# Designing a minibinder against a Halobacteriales YCII-related protein

A tyrosine on a β-strand is the landmark of this site on the YCII-related domain-containing protein from Halobacteriales. Around it lie small nonpolar side chains, several charged ones and a loop whose backbone is open to hydrogen bonding.

Target sequence: MSISSSPDPNRTTTYAVQFVLEVDDRAFADTLLDAVPDRDAARIDAEGYKTYVDETALGNPAVGASVPFYDLTAAEALYVSLQEVDGLEHCVESGTLAIREHAGVIEKGHEPPVVARTAYP

Starting minibinder, 90 residues: MKELKRYFVEFASKKPKKELNKSVIKDLKKAAKEKGANLFVFRDDDGKAVIIILINAEDLDDVELILDELSEYIKELDDNFEVEEIYEIQ

Predicted complex (target, then binder):
């Protein structure tokens, strides 16, 4: 069954820094989450802000977040800071790290435009 | 030669759920891995479960087949999941 969303012509464009990564240990997951600003930090769309906690407690832990900024420069700053965390390149093989643009109406099945993506090795 | 693409799939539960069956999570992650997918089970800030799946597949038809094969595990974990997004990662 196809689900369509209603248009929202007043939606403000955001630039979301998004990652989902399987990591070697919880200390590294905590390091990544510590790099992520708080929901109430400046320039963040608090309604779209999400951090994800792995519920499995089995094997390698996972961590994720979607941090939507109103300002591309702020999104790029966080994106670069995440890329600079030692060991991240070993985690992106099985996950994703990108900046995605959310503007206006986005139809299901279409990737939001990608501003930046960390390449896999 | 087959050319595999990467797909992003997100399921989000409509209702918070206090506990998730960890044995079902383990079986679901294993079943996904056997089909070329990395599956993550998360909880959002409202206590609702979120499943994110990164799938290697030839096309969306193959993605749908993989999702059908995982559907019983997903329903067993939480019957309130709905698909939020499916797209090819460029």
């Amino acid at each position: 069954m196809s689900i369509s969303s209603s248009p929202d012509p007043n939606r403000t464009t955001t630039y979301a820094v998004q990652f989902v990564l399987e990591v070697d240990d919880r200390a590294f997951a905590d390091t990544l989450l510590d790099a992520v600003p708080d929901r109430d930090a400046a320039r963040i769309d608090a309604e779209g802000y999400k951090t994800y906690v792995d519920e499995t407690a089995l094997g390698n832990p996972a961590v994720g977040a979607s941090v939507p900024f109103y300002d591309l420069t702020a999104a790029e700053a966080l994106y670069v800071s995440l890329q600079e965390v030692d060991g991240l390149e070993h985690c992106v093989e099985s996950g994703t790290l990108a900046i995605r643009e959310h503007a206006g109406v986005i139809e299901k099945g279409h990737e939001p435009p990608v501003v930046a993506r960390t390449a896999y090795p | 030669m087959k050319e595999l693409k990467r797909y992003f799939v997100e399921f989000a539960s409509k209702k918070p759920k206090k506990e998730l069956n960890k044995s079902v999570i383990k079986d679901l992650k294993k079943a996904a891995k056997e089909k070329g997918a990395n599956l993550f089970v998360f909880r959002d800030d409202d206590g609702k479960a979120v499943i994110i799946i990164l799938i290697n597949a030839e096309d969306l038809d193959d993605v749908e087949l993989i999702l059908d094969e995982l559907s019983e595990y997903i329903k067993e974990l939480d019957d309130n999941f709905e698909v939020e997004e499916i797209y090819e990662i460029q």

At the outset, the binder's second strand runs along target residues 53 to 55, with binder Phe42 against the landmark Tyr52 and binder Phe40 against target Val20, Glu22 and Ala62. Every interface here is modelled, and every effect on binding is computed rather than measured. Each variant makes swaps in the current lead, initially the starting binder, and is compared with it.

1. Glu10→Leu with Asp44→Asn leaves predicted binding about the same, and neither swap is kept. Asn44 gains packing on target Lys50, while Leu10 only grazes target Tyr52. Elsewhere, new contacts with target Lys108 may offset those lost at target Gly95.

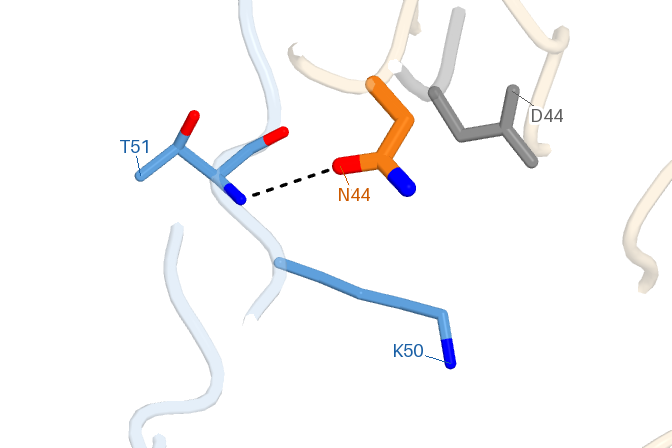
Asp44→Asn beside target Lys50 and Thr51, with the old side chain gray, the new one orange and target residues blue. In every panel, a dashed line is a polar contact in that particular model; a bond that most other predictions lack is treated as absent in the text.

2. Arg6→Glu has a neutral predicted effect and is set aside. Arg6, on the binder's first strand, hydrogen-bonds to the backbone of target Gly95. Glu6 loses that bond, which suggests it contributes little by itself.

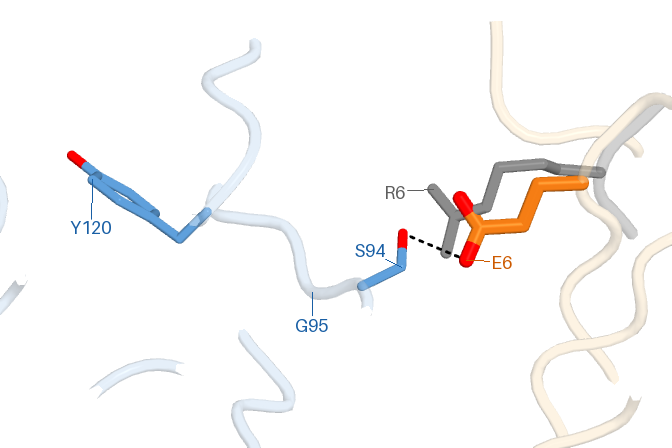
Arg6→Glu near target Ser94, Gly95 and Tyr120.

3. Phe40→Leu, Phe42→Arg and Glu88→Thr are predicted to weaken binding greatly and are dropped. The model cannot place this binder reliably. Both phenylalanines cover target Val20 and Ala62 in the current lead, so removing the rings and bringing a charge to that nonpolar patch is a plausible cause.

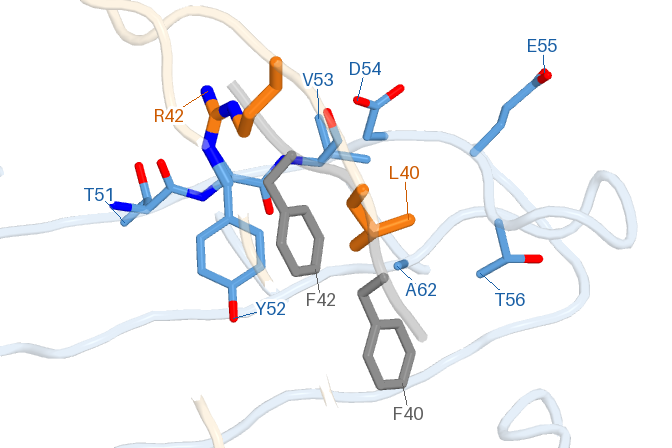
Phe42→Arg and Phe40→Leu with target Tyr52, Asp54, Thr56 and Ala62.

4. The variant with Arg6→Tyr, Phe42→His and Tyr87→His underperforms severely in silico and is discarded. No dependable binding mode emerges. Histidine is smaller and more polar than phenylalanine and may cover target Val20 and Tyr52 poorly, but Tyr87's hydrogen bond to target Arg100 is also at stake.

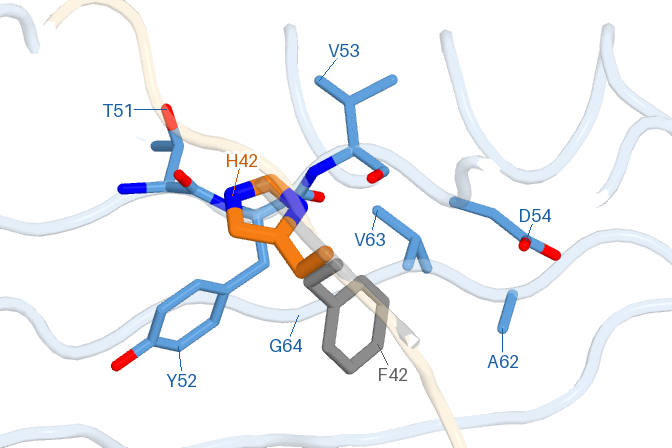
Phe42→His laid onto the earlier design's pose, near target Tyr52, Ala62 and Val63.

5. Arg6→Tyr alone is predicted to strengthen binding and gives the new current lead. Tyr6 keeps the bond to target Gly95, while binder Tyr87 gains a hydrogen bond to target Gln18 and binder Ile89 settles on target Thr96. The benefit may therefore be indirect. It also points to the histidines as the likelier problem in variant 4.

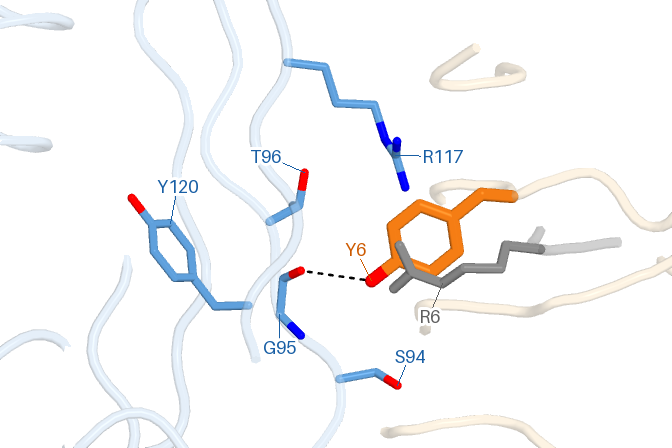
Arg6→Tyr among target Ser94, Gly95, Thr96 and Tyr120.

6. For Arg43→Glu, Asp44→Pro and Val50→Ile, the predicted effect is strongly negative, and the current lead stands. The binder shifts, and position 43 loses its salt bridge to target Glu55 and its backbone bond to target Val53. Ile50 still rests on target Tyr52. Charge repulsion from Glu43 and distortion of the strand by proline could both contribute.

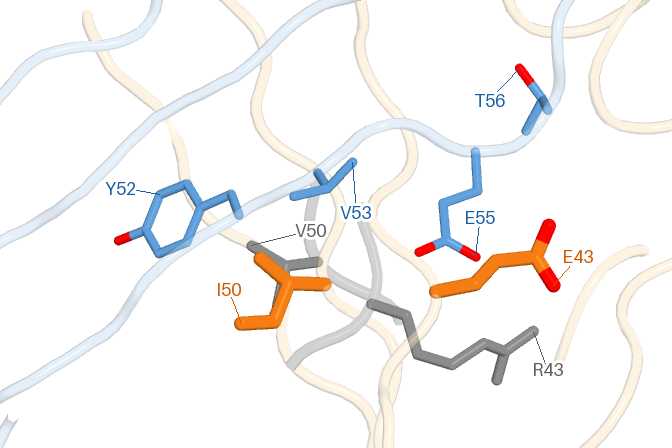
Arg43→Glu and Val50→Ile facing target Tyr52, Val53 and Glu55.

7. With Phe42→Ile and Glu64→Tyr, the design is expected to be a much weaker binder and is not kept. Its placement on the target becomes uncertain. Binder Glu64 has no lasting target contact, so suspicion falls on Ile42, whose short, branched side chain probably cannot span the patch that the ring covers.

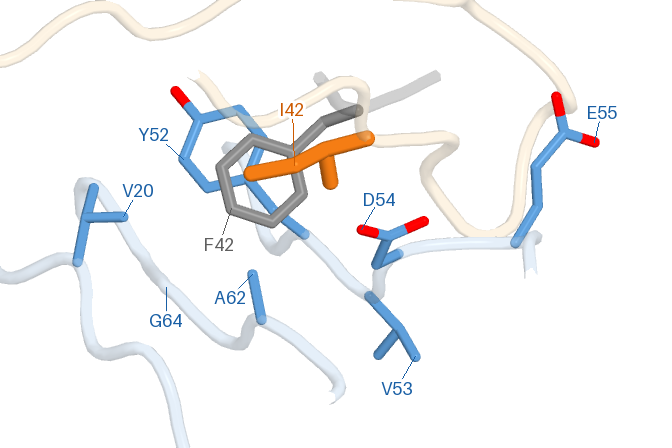
Phe42→Ile with target Val20, Tyr52, Asp54 and Ala62.

8. Phe40→Asn, Arg43→Lys and Gln90→Tyr give a variant predicted to bind far more weakly, so it is dropped. The model finds no convincing arrangement. Lys43 preserves the charge and binder Gln90 has no stable contact to lose, leaving polar Asn40, opposite target Val20 and Ala62, as the likeliest cause.

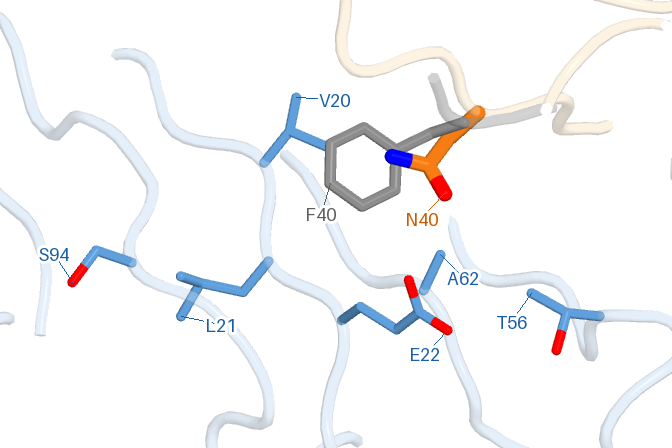
Phe40→Asn with target Val20, Leu21, Glu22 and Ala62.

9. Lys22→Pro with Arg43→Lys underperforms by a wide margin in silico and is rejected. The contacts explain little: Lys43 retains arginine's interactions with target Val53 and Glu55, and although binder Tyr6 loses its bond to target Gly95, that bond seems dispensable in variant 2. Proline may disturb the binder's first helix.

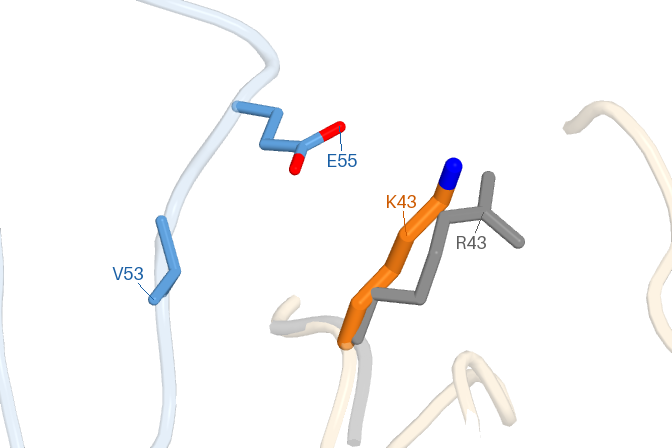
Arg43→Lys beside target Val53 and Glu55.

10. Lys26→Glu, Lys29→Gly and Leu39→Val have a positive predicted effect, and all three enter the current lead. Where Leu39 has no steady partner, Val39 packs against target Ala57 and pairs with its backbone. The binder shifts, bringing its Ile25 onto Ala57 and its Asn38 into a hydrogen bond with target Glu22, while its Arg43 releases target Val53. Valine's preference for strands and the room left by glycine in the first helix may both help, though neither is tested alone.

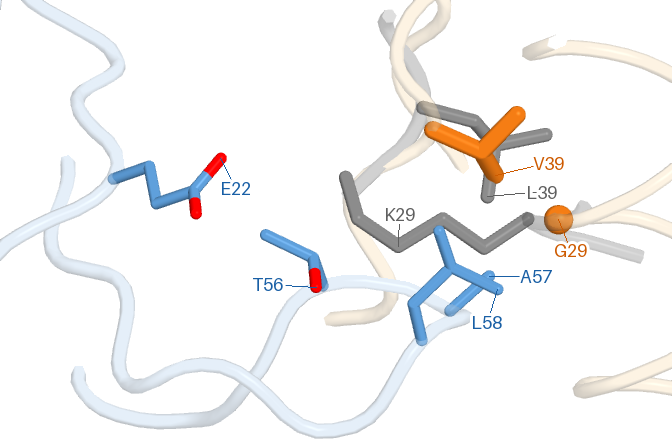
Leu39→Val and Lys29→Gly near target Thr56, Ala57 and Leu58.

11. Phe42→Leu, Glu82→Gln and Glu85→Phe are predicted to weaken binding and are left behind. Leu42 still reaches target Tyr52 but no longer Val20, Ala62 or Val63, and Phe85 gives up a salt bridge to target Arg100. Gln82 makes no lasting contact. Either loss could outweigh the new salt bridge from binder Asp44 to target Lys50.

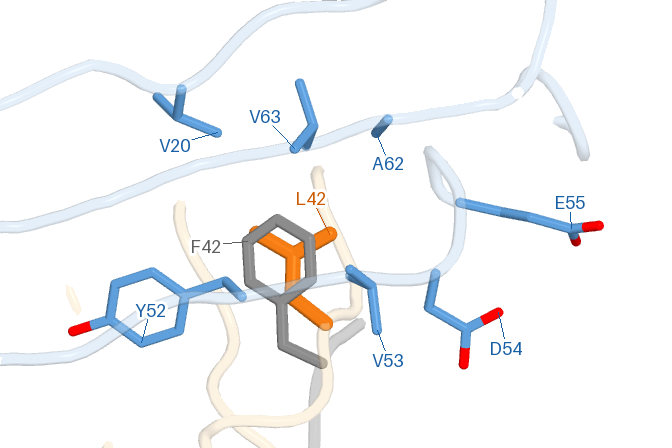
Phe42→Leu among target Val20, Tyr52, Ala62 and Val63.

12. Val39→Trp is expected to make a much weaker binder, so valine stays. Trp39 leans on target Thr56 and Leu58 but loses both the packing and the backbone bond with Ala57. The binder moves, and its Ile25 and Asn38 part from target Ala57 and Glu22, respectively. The indole appears too bulky to let the backbones pair here.

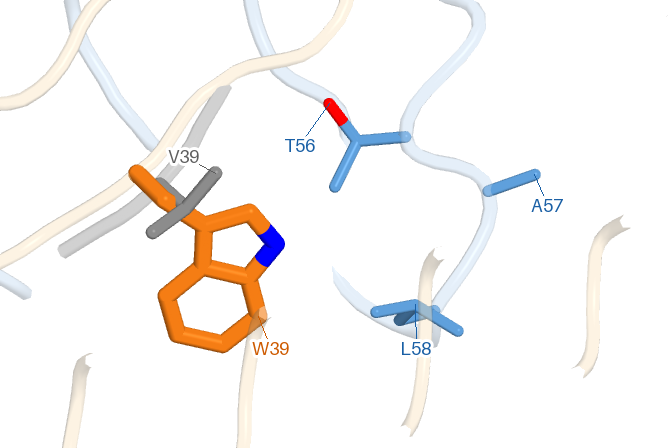
Val39→Trp beside target Thr56, Ala57 and Leu58.

13. The predicted effect of Ile25→Trp, Asn38→His and Gln90→Trp is sharply negative, and none is retained. Without a trustworthy model of the complex, only the old contacts offer clues. Trp25 may crowd target Ala57, His38 may miss asparagine's hydrogen bonds to target Glu22 and Ser94, and Trp90 may fit poorly against target Arg117.

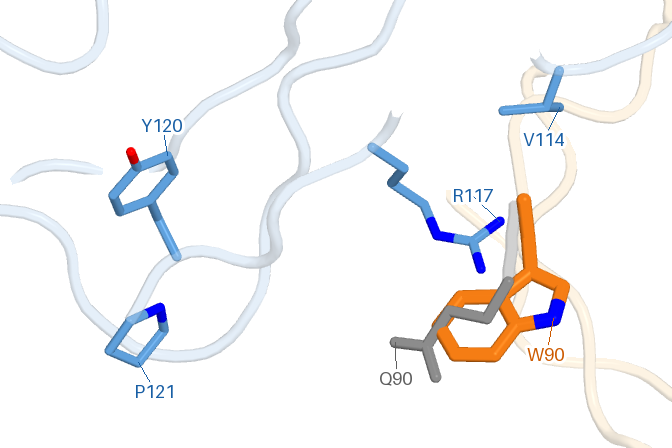
Gln90→Trp with target Val114, Arg117, Tyr120 and Pro121.

14. Phe8→Ile, Lys14→Glu and Glu26→Trp roughly match the current lead in silico and are not adopted. Trp26 lies against target Leu58, Glu14 removes a positive charge near target Lys108, and position 8 stays marginal. These apparent gains may be too peripheral to matter, or may be balanced by losses such as binder Tyr87's packing on target Val114.

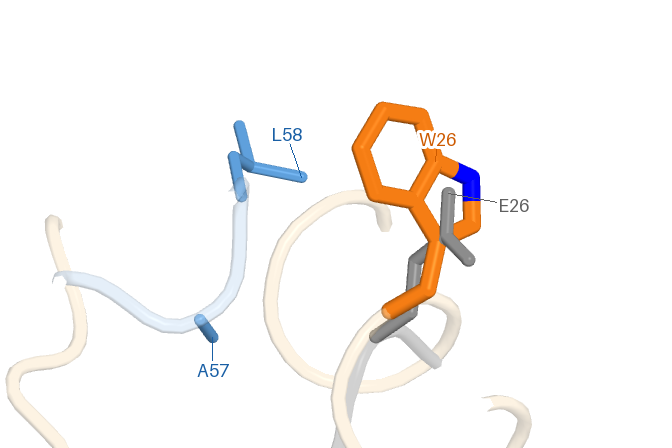
Glu26→Trp next to target Ala57 and Leu58.

15. Phe40→Trp, Ile52→Trp and Ile89→Asp are predicted to weaken binding drastically and are discarded. The binder has no well-defined position. Its Phe40 and Ile52 both touch target Val20 in the current lead, so two tryptophans probably overfill that space. Asp89 also puts a charge where isoleucine meets target Thr96.

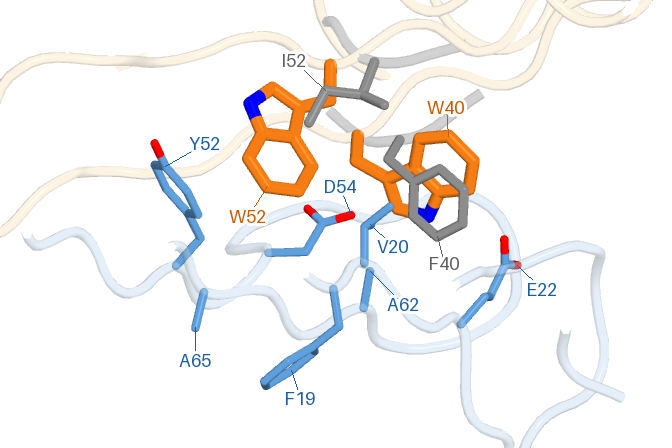
Phe40→Trp and Ile52→Trp with target Val20, Glu22, Tyr52 and Ala62.

16. Carrying Phe40→Tyr, Phe42→Met and Glu85→Arg, the design is predicted to bind much more weakly, and the current lead holds. In a shifted pose, Tyr40 loses target Leu21 and Thr56, and Met42 loses target Val20. Arg85 forfeits the salt bridge and may be repelled by target Arg100. The three effects cannot be separated.

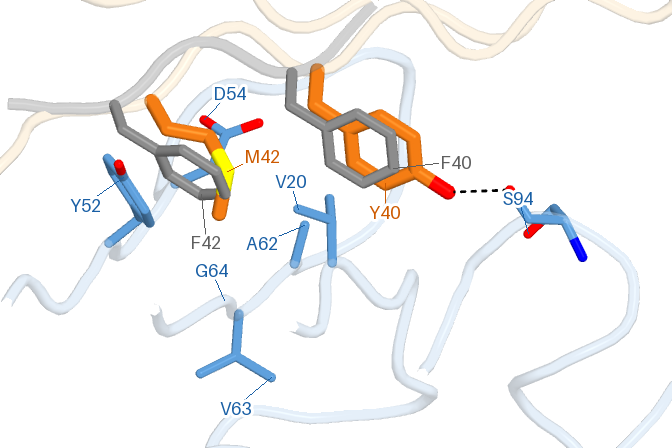
Phe42→Met and Phe40→Tyr near target Val20, Tyr52, Ala62 and Val63.

17. Val83→Leu with Tyr87→Phe outperforms the current lead in silico, and both fourth-strand swaps are kept. Phe87 stays against target Arg100 and Val114 but loses the hydrogen bond to target Gln18 and the packing on Glu111 and Pro112. Position 83 has no steady target contact before or after. The contacts do not explain the gain; better packing within the binder is one possibility.

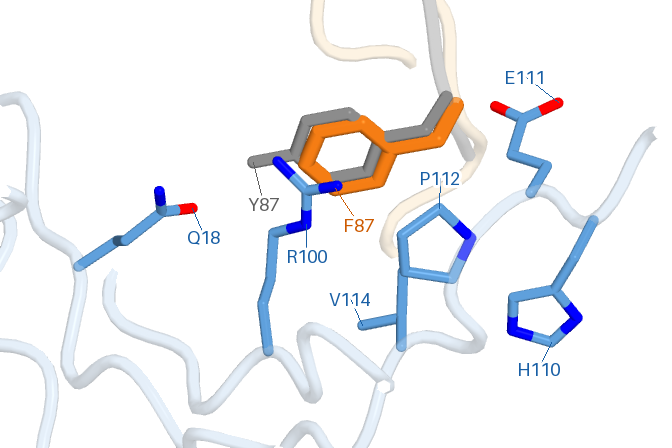
Tyr87→Phe among target Gln18, Arg100, Glu111 and Val114.

Variant 17 is the best design overall and is predicted to bind far more tightly than the start, with a confidently modelled interface. It carries Arg6→Tyr, Lys26→Glu, Lys29→Gly, Leu39→Val, Val83→Leu and Tyr87→Phe.

Final sequence: MKELKYYFVEFASKKPKKELNKSVIEDLGKAAKEKGANVFVFRDDDGKAVIIILINAEDLDDVELILDELSEYIKELDDNFELEEIFEIQ

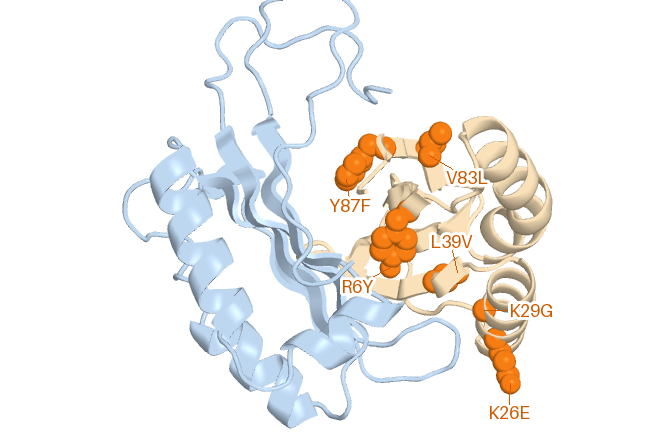
The final complex, with the target pale blue, the binder pale orange and side chains that differ from the start as orange spheres.

The predictions favor a binder whose second strand carries the interface. Binder Val39 and Val41 pair with the backbone of target Ala57 and Glu55, binder Asn38 hydrogen-bonds to target Glu22 and Ser94, and phenylalanines at 40 and 42 cover the patch around target Val20, Tyr52 and Ala62. Every variant replacing either ring underperforms in silico, although each includes other swaps.

Around that strand, the favored design has aliphatic side chains at binder positions 25, 50, 52, 54 and 89, tyrosine at 6, glutamate at 85 facing target Arg100, and phenylalanine at 87 together with leucine at 83. Glu26 and Gly29 are supported only in company with Val39. The predictions argue most directly against tryptophan at 39. On the evidence of combined swaps, they also disfavor polar, charged or non-aromatic residues at 40 and 42, extra bulk at 25, 40 and 52, loss of the acid at 85, and proline in the first helix or the pairing strand.